# Fitting a helical minibinder to a DUF2190 family protein

How does a binder grip a surface with so few large side chains? This site on a DUF2190 family protein from Hyphomicrobiales is built from short stretches of strand and from loops rich in glycine, serine, alanine and proline. Such loops leave backbone exposed, so a partner has to fit closely against small groups while accommodating polar atoms that would otherwise bond to water.

Target sequence: MRNFIQPGKVITAVAPSGGVVSGGFYKIGAFFGIATTTKAVGENFELDISGGVYELPKTSAEGWAFGDTIYATSGGLMTTVSSGNTKVGTAAAIAANPSGSGLVKLNNNF

Starting binder, 84 residues: SNPFLAARVEEFKDFVAALESGKTSPREAERVMRSELRFFRRFIRALAEIPGNREDVRMARRAVRRFVRRLRRIIRRLRRRARQ

Here is the predicted structure of the unmutated complex.
């Protein structure tokens, strides 16, 4: 297999400004996912891009319905607002308005 | 500085302001406060382990303490009204 490198569920990326913390949501170029390690800026880290359902911090003054489209702000907060934000997944549960976190099924194809 | 930390601090500030201006029940306000604090404190603790974030973490902790005090006053006020 000359062109196979790895399964592609976890990729190595370079930690951005401020570093990364394990369990945090990060967008690295067009990739996004959950850091599996904690690293300082400029160090290599592993980003889980396989998708899954995660409890993630959200914009507080929003309610979510099951199945709502979820976007990430530039600061890594989950929101239903599409303008200026990156489409990242789907609400996997109702979230109250207000609430500090919500369940998101991450979609790594965008 | 850390853009994710800055965003989290600003969101917590906005959350406190929204509760202050809204008609949220004392029970719901307390529940959301506990949830927000749990996520924010976990994030700050993890960031404090990364070299180079010390000043940003110190500033964020200070800001959170101010907002928590303000939020607790709001909740106490709402509870007093609910008992009348």
């Amino acid at each position: 297999m000359r062109n196979f490198i790895q399964p592609g569920k976890v990729i190595t990326a370079v930690a951005p400004s401020g570093g990364v913390v394990s369990g945090g949501f990060y967008k690295i170029g067009a990739f996004f996912g959950i850091a599996t390690t904690t690293k300082a800026v400029g160090e290599n880290f592993e980003l889980d891009i396989s998708g899954g359902v995660y409890e993630l911090p959200k914009t507080s003054a929003e309610g979510w319905a099951f199945g709502d489209t979820i976007y990430a702000t530039s600061g890594g907060l989950m929101t239903t607002v599409s303008s200026g934000n990156t489409k990242v997944g789907t609400a996997a549960a109702i979230a109250a308005n207000p609430s500090g976190s919500g369940l998101v099924k991450l979609n790594n194809n965008f | 500085s850390n853009p994710f930390l800055a965003a989290r601090v600003e969101e917590f500030k906005d959350f406190v302001a929204a509760l202050e201006s809204g008609k949220t029940s004392p029970r719901e306000a307390e529940r959301v406060m506990r949830s927000e604090l749990r996520f924010f404190r976990r994030f700050i603790r993890a960031l404090a382990e990364i070299p180079g974030n010390r000043e940003d973490v110190r500033m964020a902790r200070r800001a959170v303490r101010r907002f928590v005090r303000r939020l607790r006053r709001i909740i106490r006020r709402l509870r007093r009204r609910a008992r009348q």

Every structure and outcome here is computed, and no binding has been measured. Each design makes one or two replacements in the incumbent, the best binder so far, and is compared with it.

## The target's loops around G18 and G75

What does I50T, in the loop between binder helices 2 and 3, do?

Prediction: It is severely damaging. In the incumbent, I50 lies against the target's G19, T38, K39 and A40, whereas the variant cannot be placed reliably. Threonine keeps the branch near the backbone but is shorter and carries a hydroxyl, so the patch probably needs more nonpolar surface than it offers.

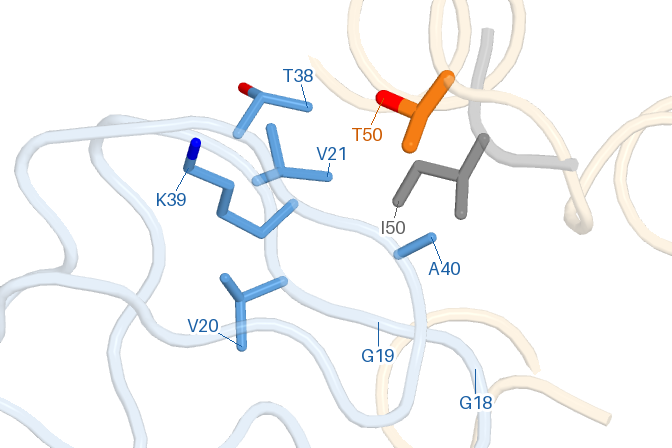
I50T near target G19, T38, K39 and A40, with the old side chain gray, the new one orange and target residues blue. Throughout, dashed lines are the polar contacts of just the one model drawn; the description keeps to bonds found in a majority of the models.

How does P3S, at the start of binder helix 1, fare?

Prediction: It makes a poorer binder. P3 only grazes target S17 and G75, yet with serine the docking becomes uncertain. Such light contacts explain little; proline's rigid ring may instead help to set the start of the helix.

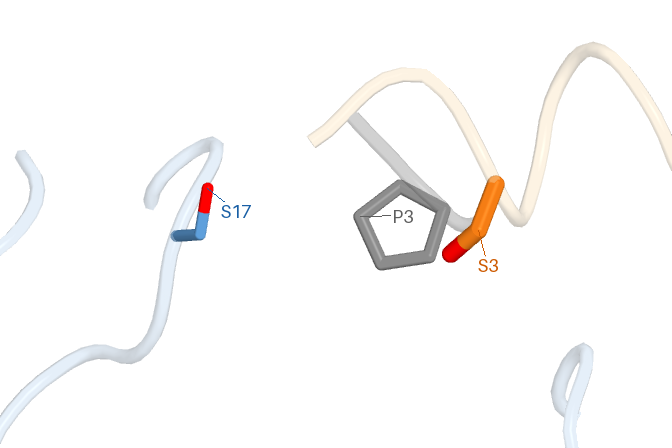
P3S beside target S17.

What happens with I50R?

Prediction: The design is far inferior by the score. Isoleucine's fit against target G19 and T38 to A40 gives way to no dependable arrangement. Arginine has plenty of carbon, but it is long, flexible and charged, which suggests that this patch prefers a compact hydrocarbon.

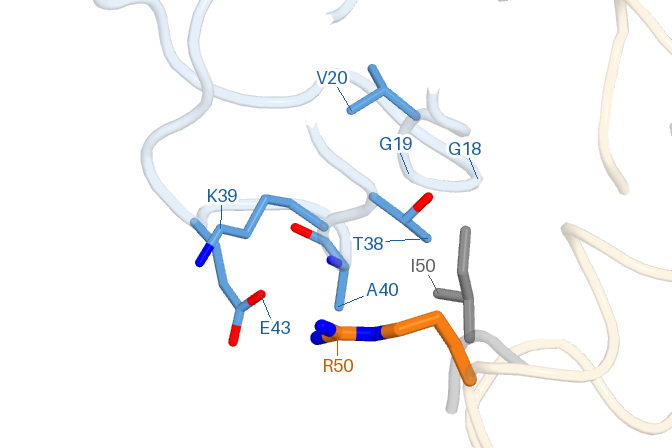
I50R laid onto the incumbent's pose, near target G19, T38, K39, A40 and E43.

What about A7L in helix 1, together with N53Q in helix 3?

Prediction: A much weaker binder is expected. The incumbent rests A7 on target G75 and hydrogen bonds N53 to the backbone of target G18, while the variant has no trustworthy placement. Leucine could crowd a close approach, and glutamine's extra carbon could misplace the amide. Either or both may be responsible.

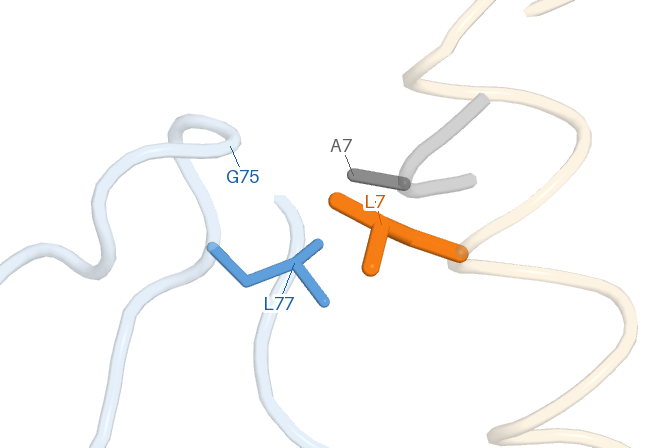
A7L beside target G75 and L77.

How does the binder respond to A7V with F15L, both in helix 1?

Prediction: This pair is highly damaging. Before the change, A7 meets target G75 and F15 covers target S60 and P98; afterwards the complex is ill defined. Valine adds bulk and suits helices less well than alanine, while leucine gives up an aromatic face of the kind that sits well on proline. Their effects cannot be separated.

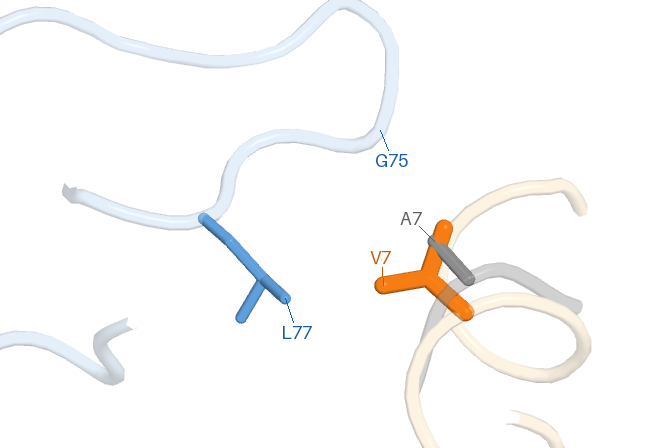
A7V beside target G75 and L77.

What follows from I50L combined with N53M?

Prediction: The result is a poorer binder. The incumbent has I50 on the target patch around A40 and N53 bonded to target G18, but the variant's position is uncertain. Leucine preserves size while moving the branch, and methionine cannot reproduce the amide's hydrogen bond. Either shape or lost polarity could account for the decline.

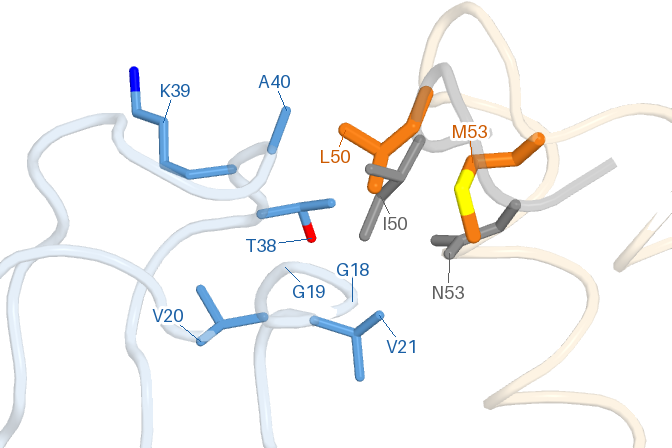
I50L and N53M laid onto the incumbent's pose, near target G18, G19, V21, T38 and A40.

## Binder helix 2 and its neighbours

What is the effect of E28S, early in helix 2?

Prediction: It is inferior by the score. E28 just brushes target A96, and the serine variant yields no reliable complex. The contacts do not explain this, though glutamate might support the helix or offset the binder's many arginines.

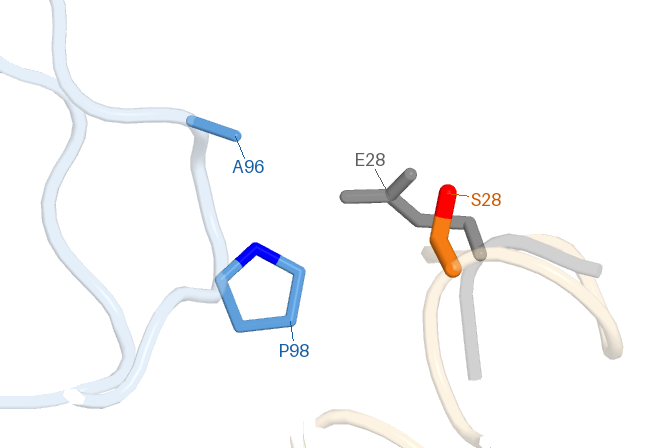
E28S near target A96 and P98.

How do S35V in helix 2 and I50V in the following loop fare together?

Prediction: They are expected to weaken binding. S35 has only a glancing contact with target S101, I50 sits firmly on its patch, and the variant cannot be docked with confidence. Valine removes a hydroxyl at position 35 and a carbon at position 50. The result fits a need for isoleucine's full shape but does not isolate it.

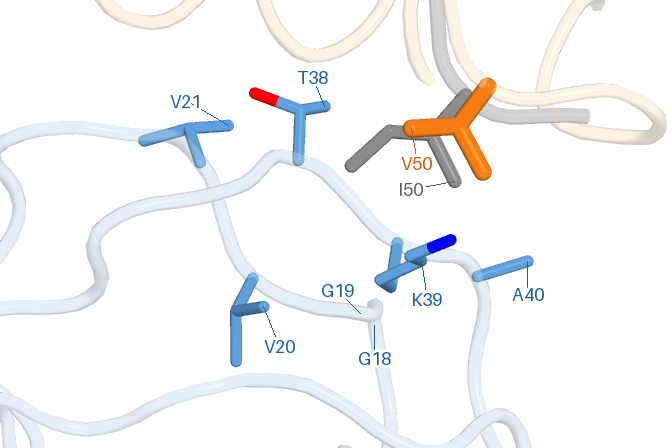
I50V laid onto the incumbent's pose, near target G19, T38, K39 and A40.

What does A7G do in helix 1?

Prediction: It is damaging. The methyl group that touches target G75 disappears, and the binding geometry becomes uncertain. Glycine also tends to loosen helices. Alanine appears to balance contact with compactness, although the larger residues were tested only alongside other replacements.

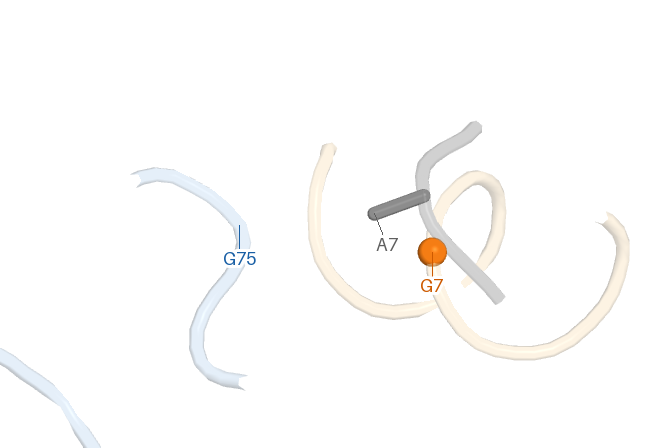
A7G beside target G75.

## Binder helix 3 and the target strand around E55

What happens with G52E, at the start of helix 3?

Prediction: It is advantageous, and this design becomes the incumbent. G52 has no consistent contact with the target, whereas E52 lies against target G18 and V41 and hydrogen bonds to their backbone. A carboxylate can accept bonds from backbone NH groups, so it plausibly ties these two target loops to the binder.

Other contacts shift too. Binder F15 and A18 gain target S99 and P98 respectively, and E36 bonds to the backbone of target G100. Binder V32 loses target S99, and I50 loses target K39.

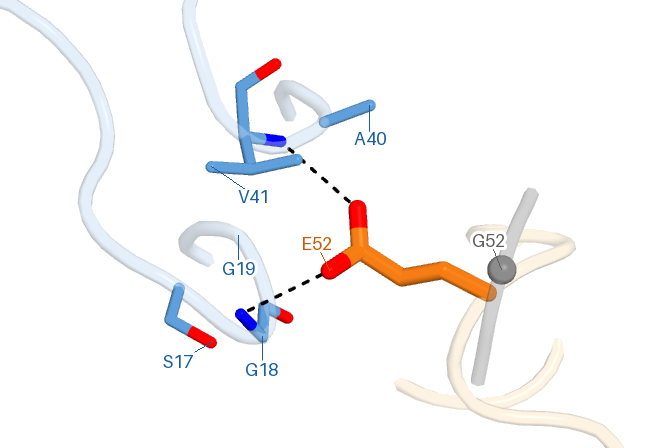
G52E among target S17, G18, G19, A40 and V41.

How does the new incumbent take F39V in helix 2 with E52H?

Prediction: It becomes a poorer binder. F39 spreads across target E55, L56, P57 and S101, but V39 only skims P57, G100 and S101. H52 keeps none of glutamate's steady contacts with target G18 and V41. Minor contacts come and go elsewhere, and the decline could reflect the missing ring, the missing carboxylate or both.

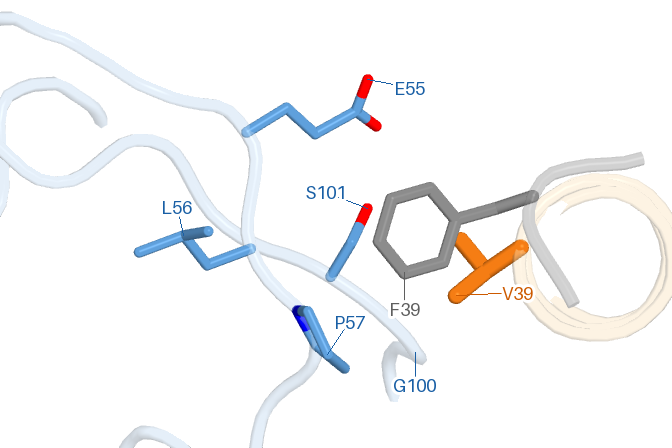
F39V near target E55, L56, P57, G100 and S101.

What comes of S35T in helix 2?

Prediction: It is tolerated, scoring about the same, and the incumbent stays. Neither serine nor threonine makes lasting contact with the target here, so the added methyl seems to have nothing to rest on.

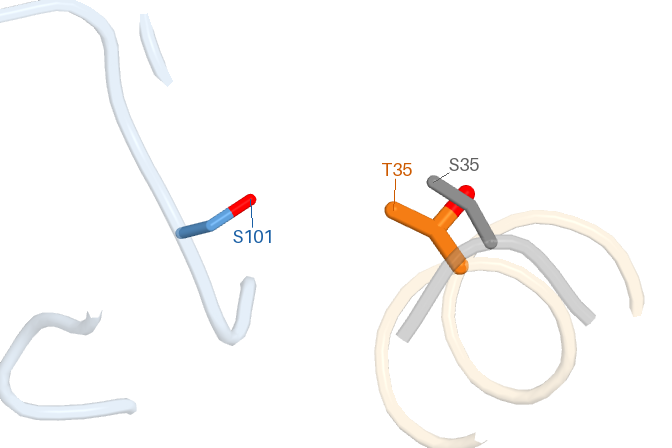
S35T near target S101.

What about F15W together with E52D?

Prediction: This design is far inferior by the score. In the incumbent, F15 lies on target S60, P98 and S99 while E52 bridges target G18 and V41; the variant has no credible placement. Tryptophan may be too bulky, and aspartate, despite keeping the charge, may be too short. Neither explanation is tested alone.

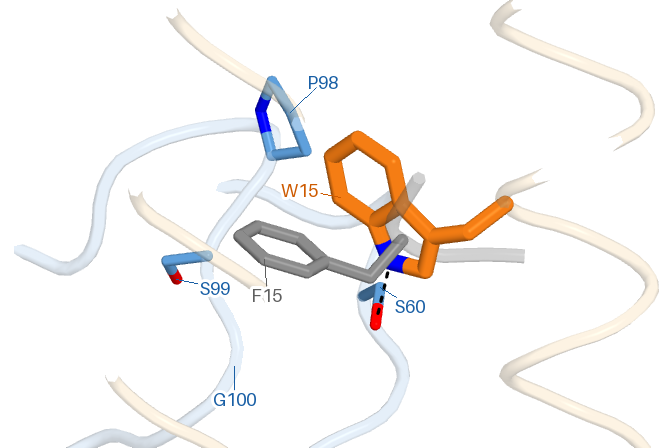
F15W near target S60, P98, S99 and G100.

## The target's Y26, G100 and G18 regions

What is the outcome of F4M in helix 1 with E36I in helix 2?

Prediction: A stronger binder is expected, and both replacements enter the incumbent. F4 touches target Y26, G75 and G76, while M4 in this model keeps only Y26. E36 lies on target G100 and bonds to the backbone of G100 and S101, whereas I36 merely grazes S60 and G100. Binder V32 gains target P98 and S99, as F15, A18 and L19 lose contacts on that loop.

Both positions lose contacts, so these do not explain the gain. A flexible methionine or the removal of a charge near the target may let the helices settle better, but neither replacement can be credited alone.

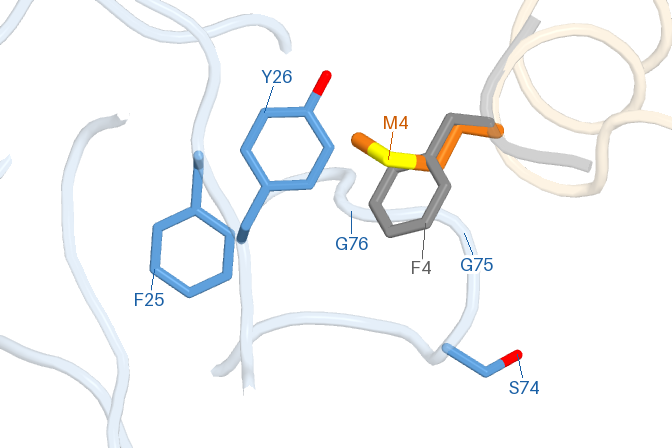
F4M near target F25, Y26, S74, G75 and G76.

What does S35T do in this incumbent?

Prediction: It is advantageous and is carried forward. S35 now lightly touches target G100 and S101, and T35 packs against both. The same replacement made no real difference earlier, which suggests that F4M and E36I, singly or together, bring the loop within reach of threonine's methyl.

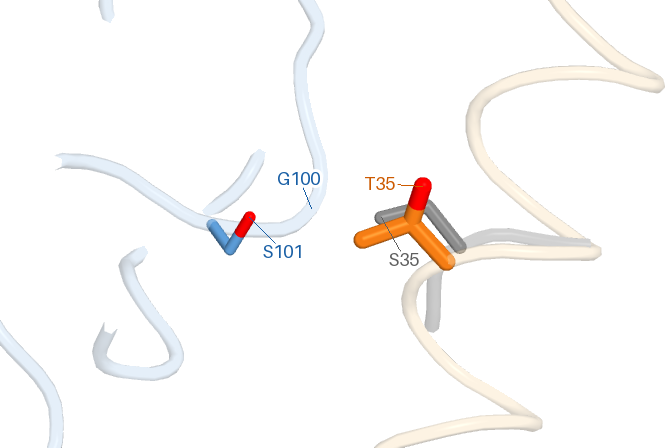
S35T beside target G100 and S101.

How does E52M fare?

Prediction: It gives a far poorer binder. E52 bonds to the backbone of target G18 and V41, and with methionine the complex is no longer well defined. Methionine has similar reach but accepts hydrogen bonds poorly. Together with the glycine, histidine and aspartate designs, this points to a preference for a carboxylate at glutamate's length.

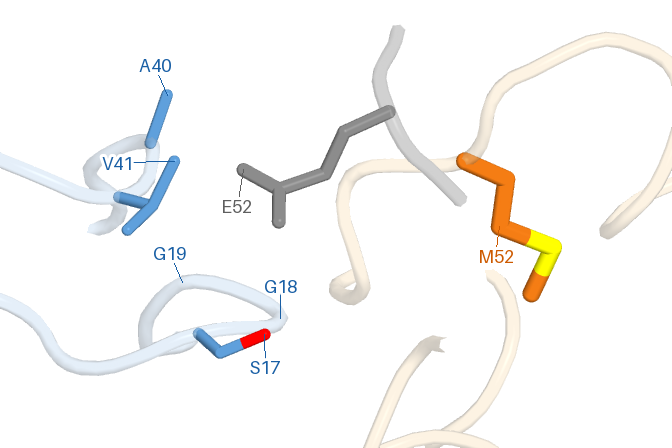
E52M laid onto the incumbent's pose, near target S17, G18, G19, A40 and V41.

## The whole interface

The best design carries F4M, S35T, E36I and G52E. It is a far better predicted binder than the start, and its interface is modelled with confidence.

Final sequence: SNPMLAARVEEFKDFVAALESGKTSPREAERVMRTILRFFRRFIRALAEIPENREDVRMARRAVRRFVRRLRRIIRRLRRRARQ

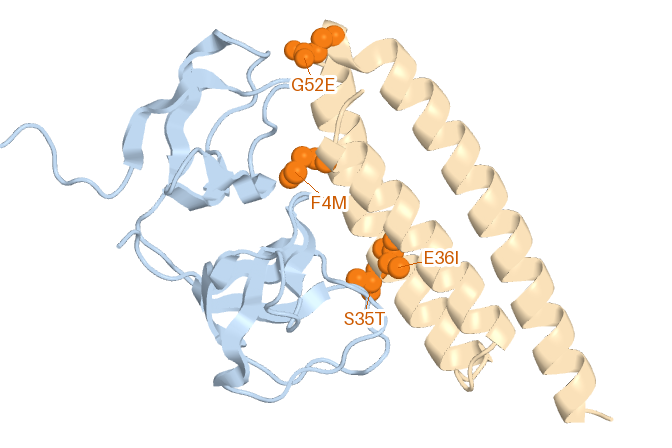
The final complex, with the target pale blue, the binder pale orange and side chains that differ from the start as orange spheres.

Around target G18, the predictions favor close nonpolar packing beside polar groups that meet the backbone. Binder I50 covers target G19 and T38 to A40, E52 bonds to G18 and V41, and N2 and N53 also bond to G18. Binder F43, A46 and L47 surround target V21, though none of them was varied.

Along helix 1, they favor a small A7 against target G75, with M4 reaching target Y26, G75 and G76 in the final model. Binder R8 rests on target P57, E11 bonds to target S60, and F15 lies on target P98. On helix 2, V32 meets target P98 and S99, F39 spans E55 to P57 and S101, and R38 forms a salt bridge with E55. T35 is favored against target G100 and S101 once M4 and I36 are present. The support for F15, F39 and N53, like that for M4 and I36, comes from paired replacements and is less certain.

The predictions argue against polar or charged residues at binder position 50, glycine at 7 and methionine at 52, and more tentatively against extra bulk at 7 or other departures from I50 and E52. They also favor keeping P3 and E28, light as their contacts are.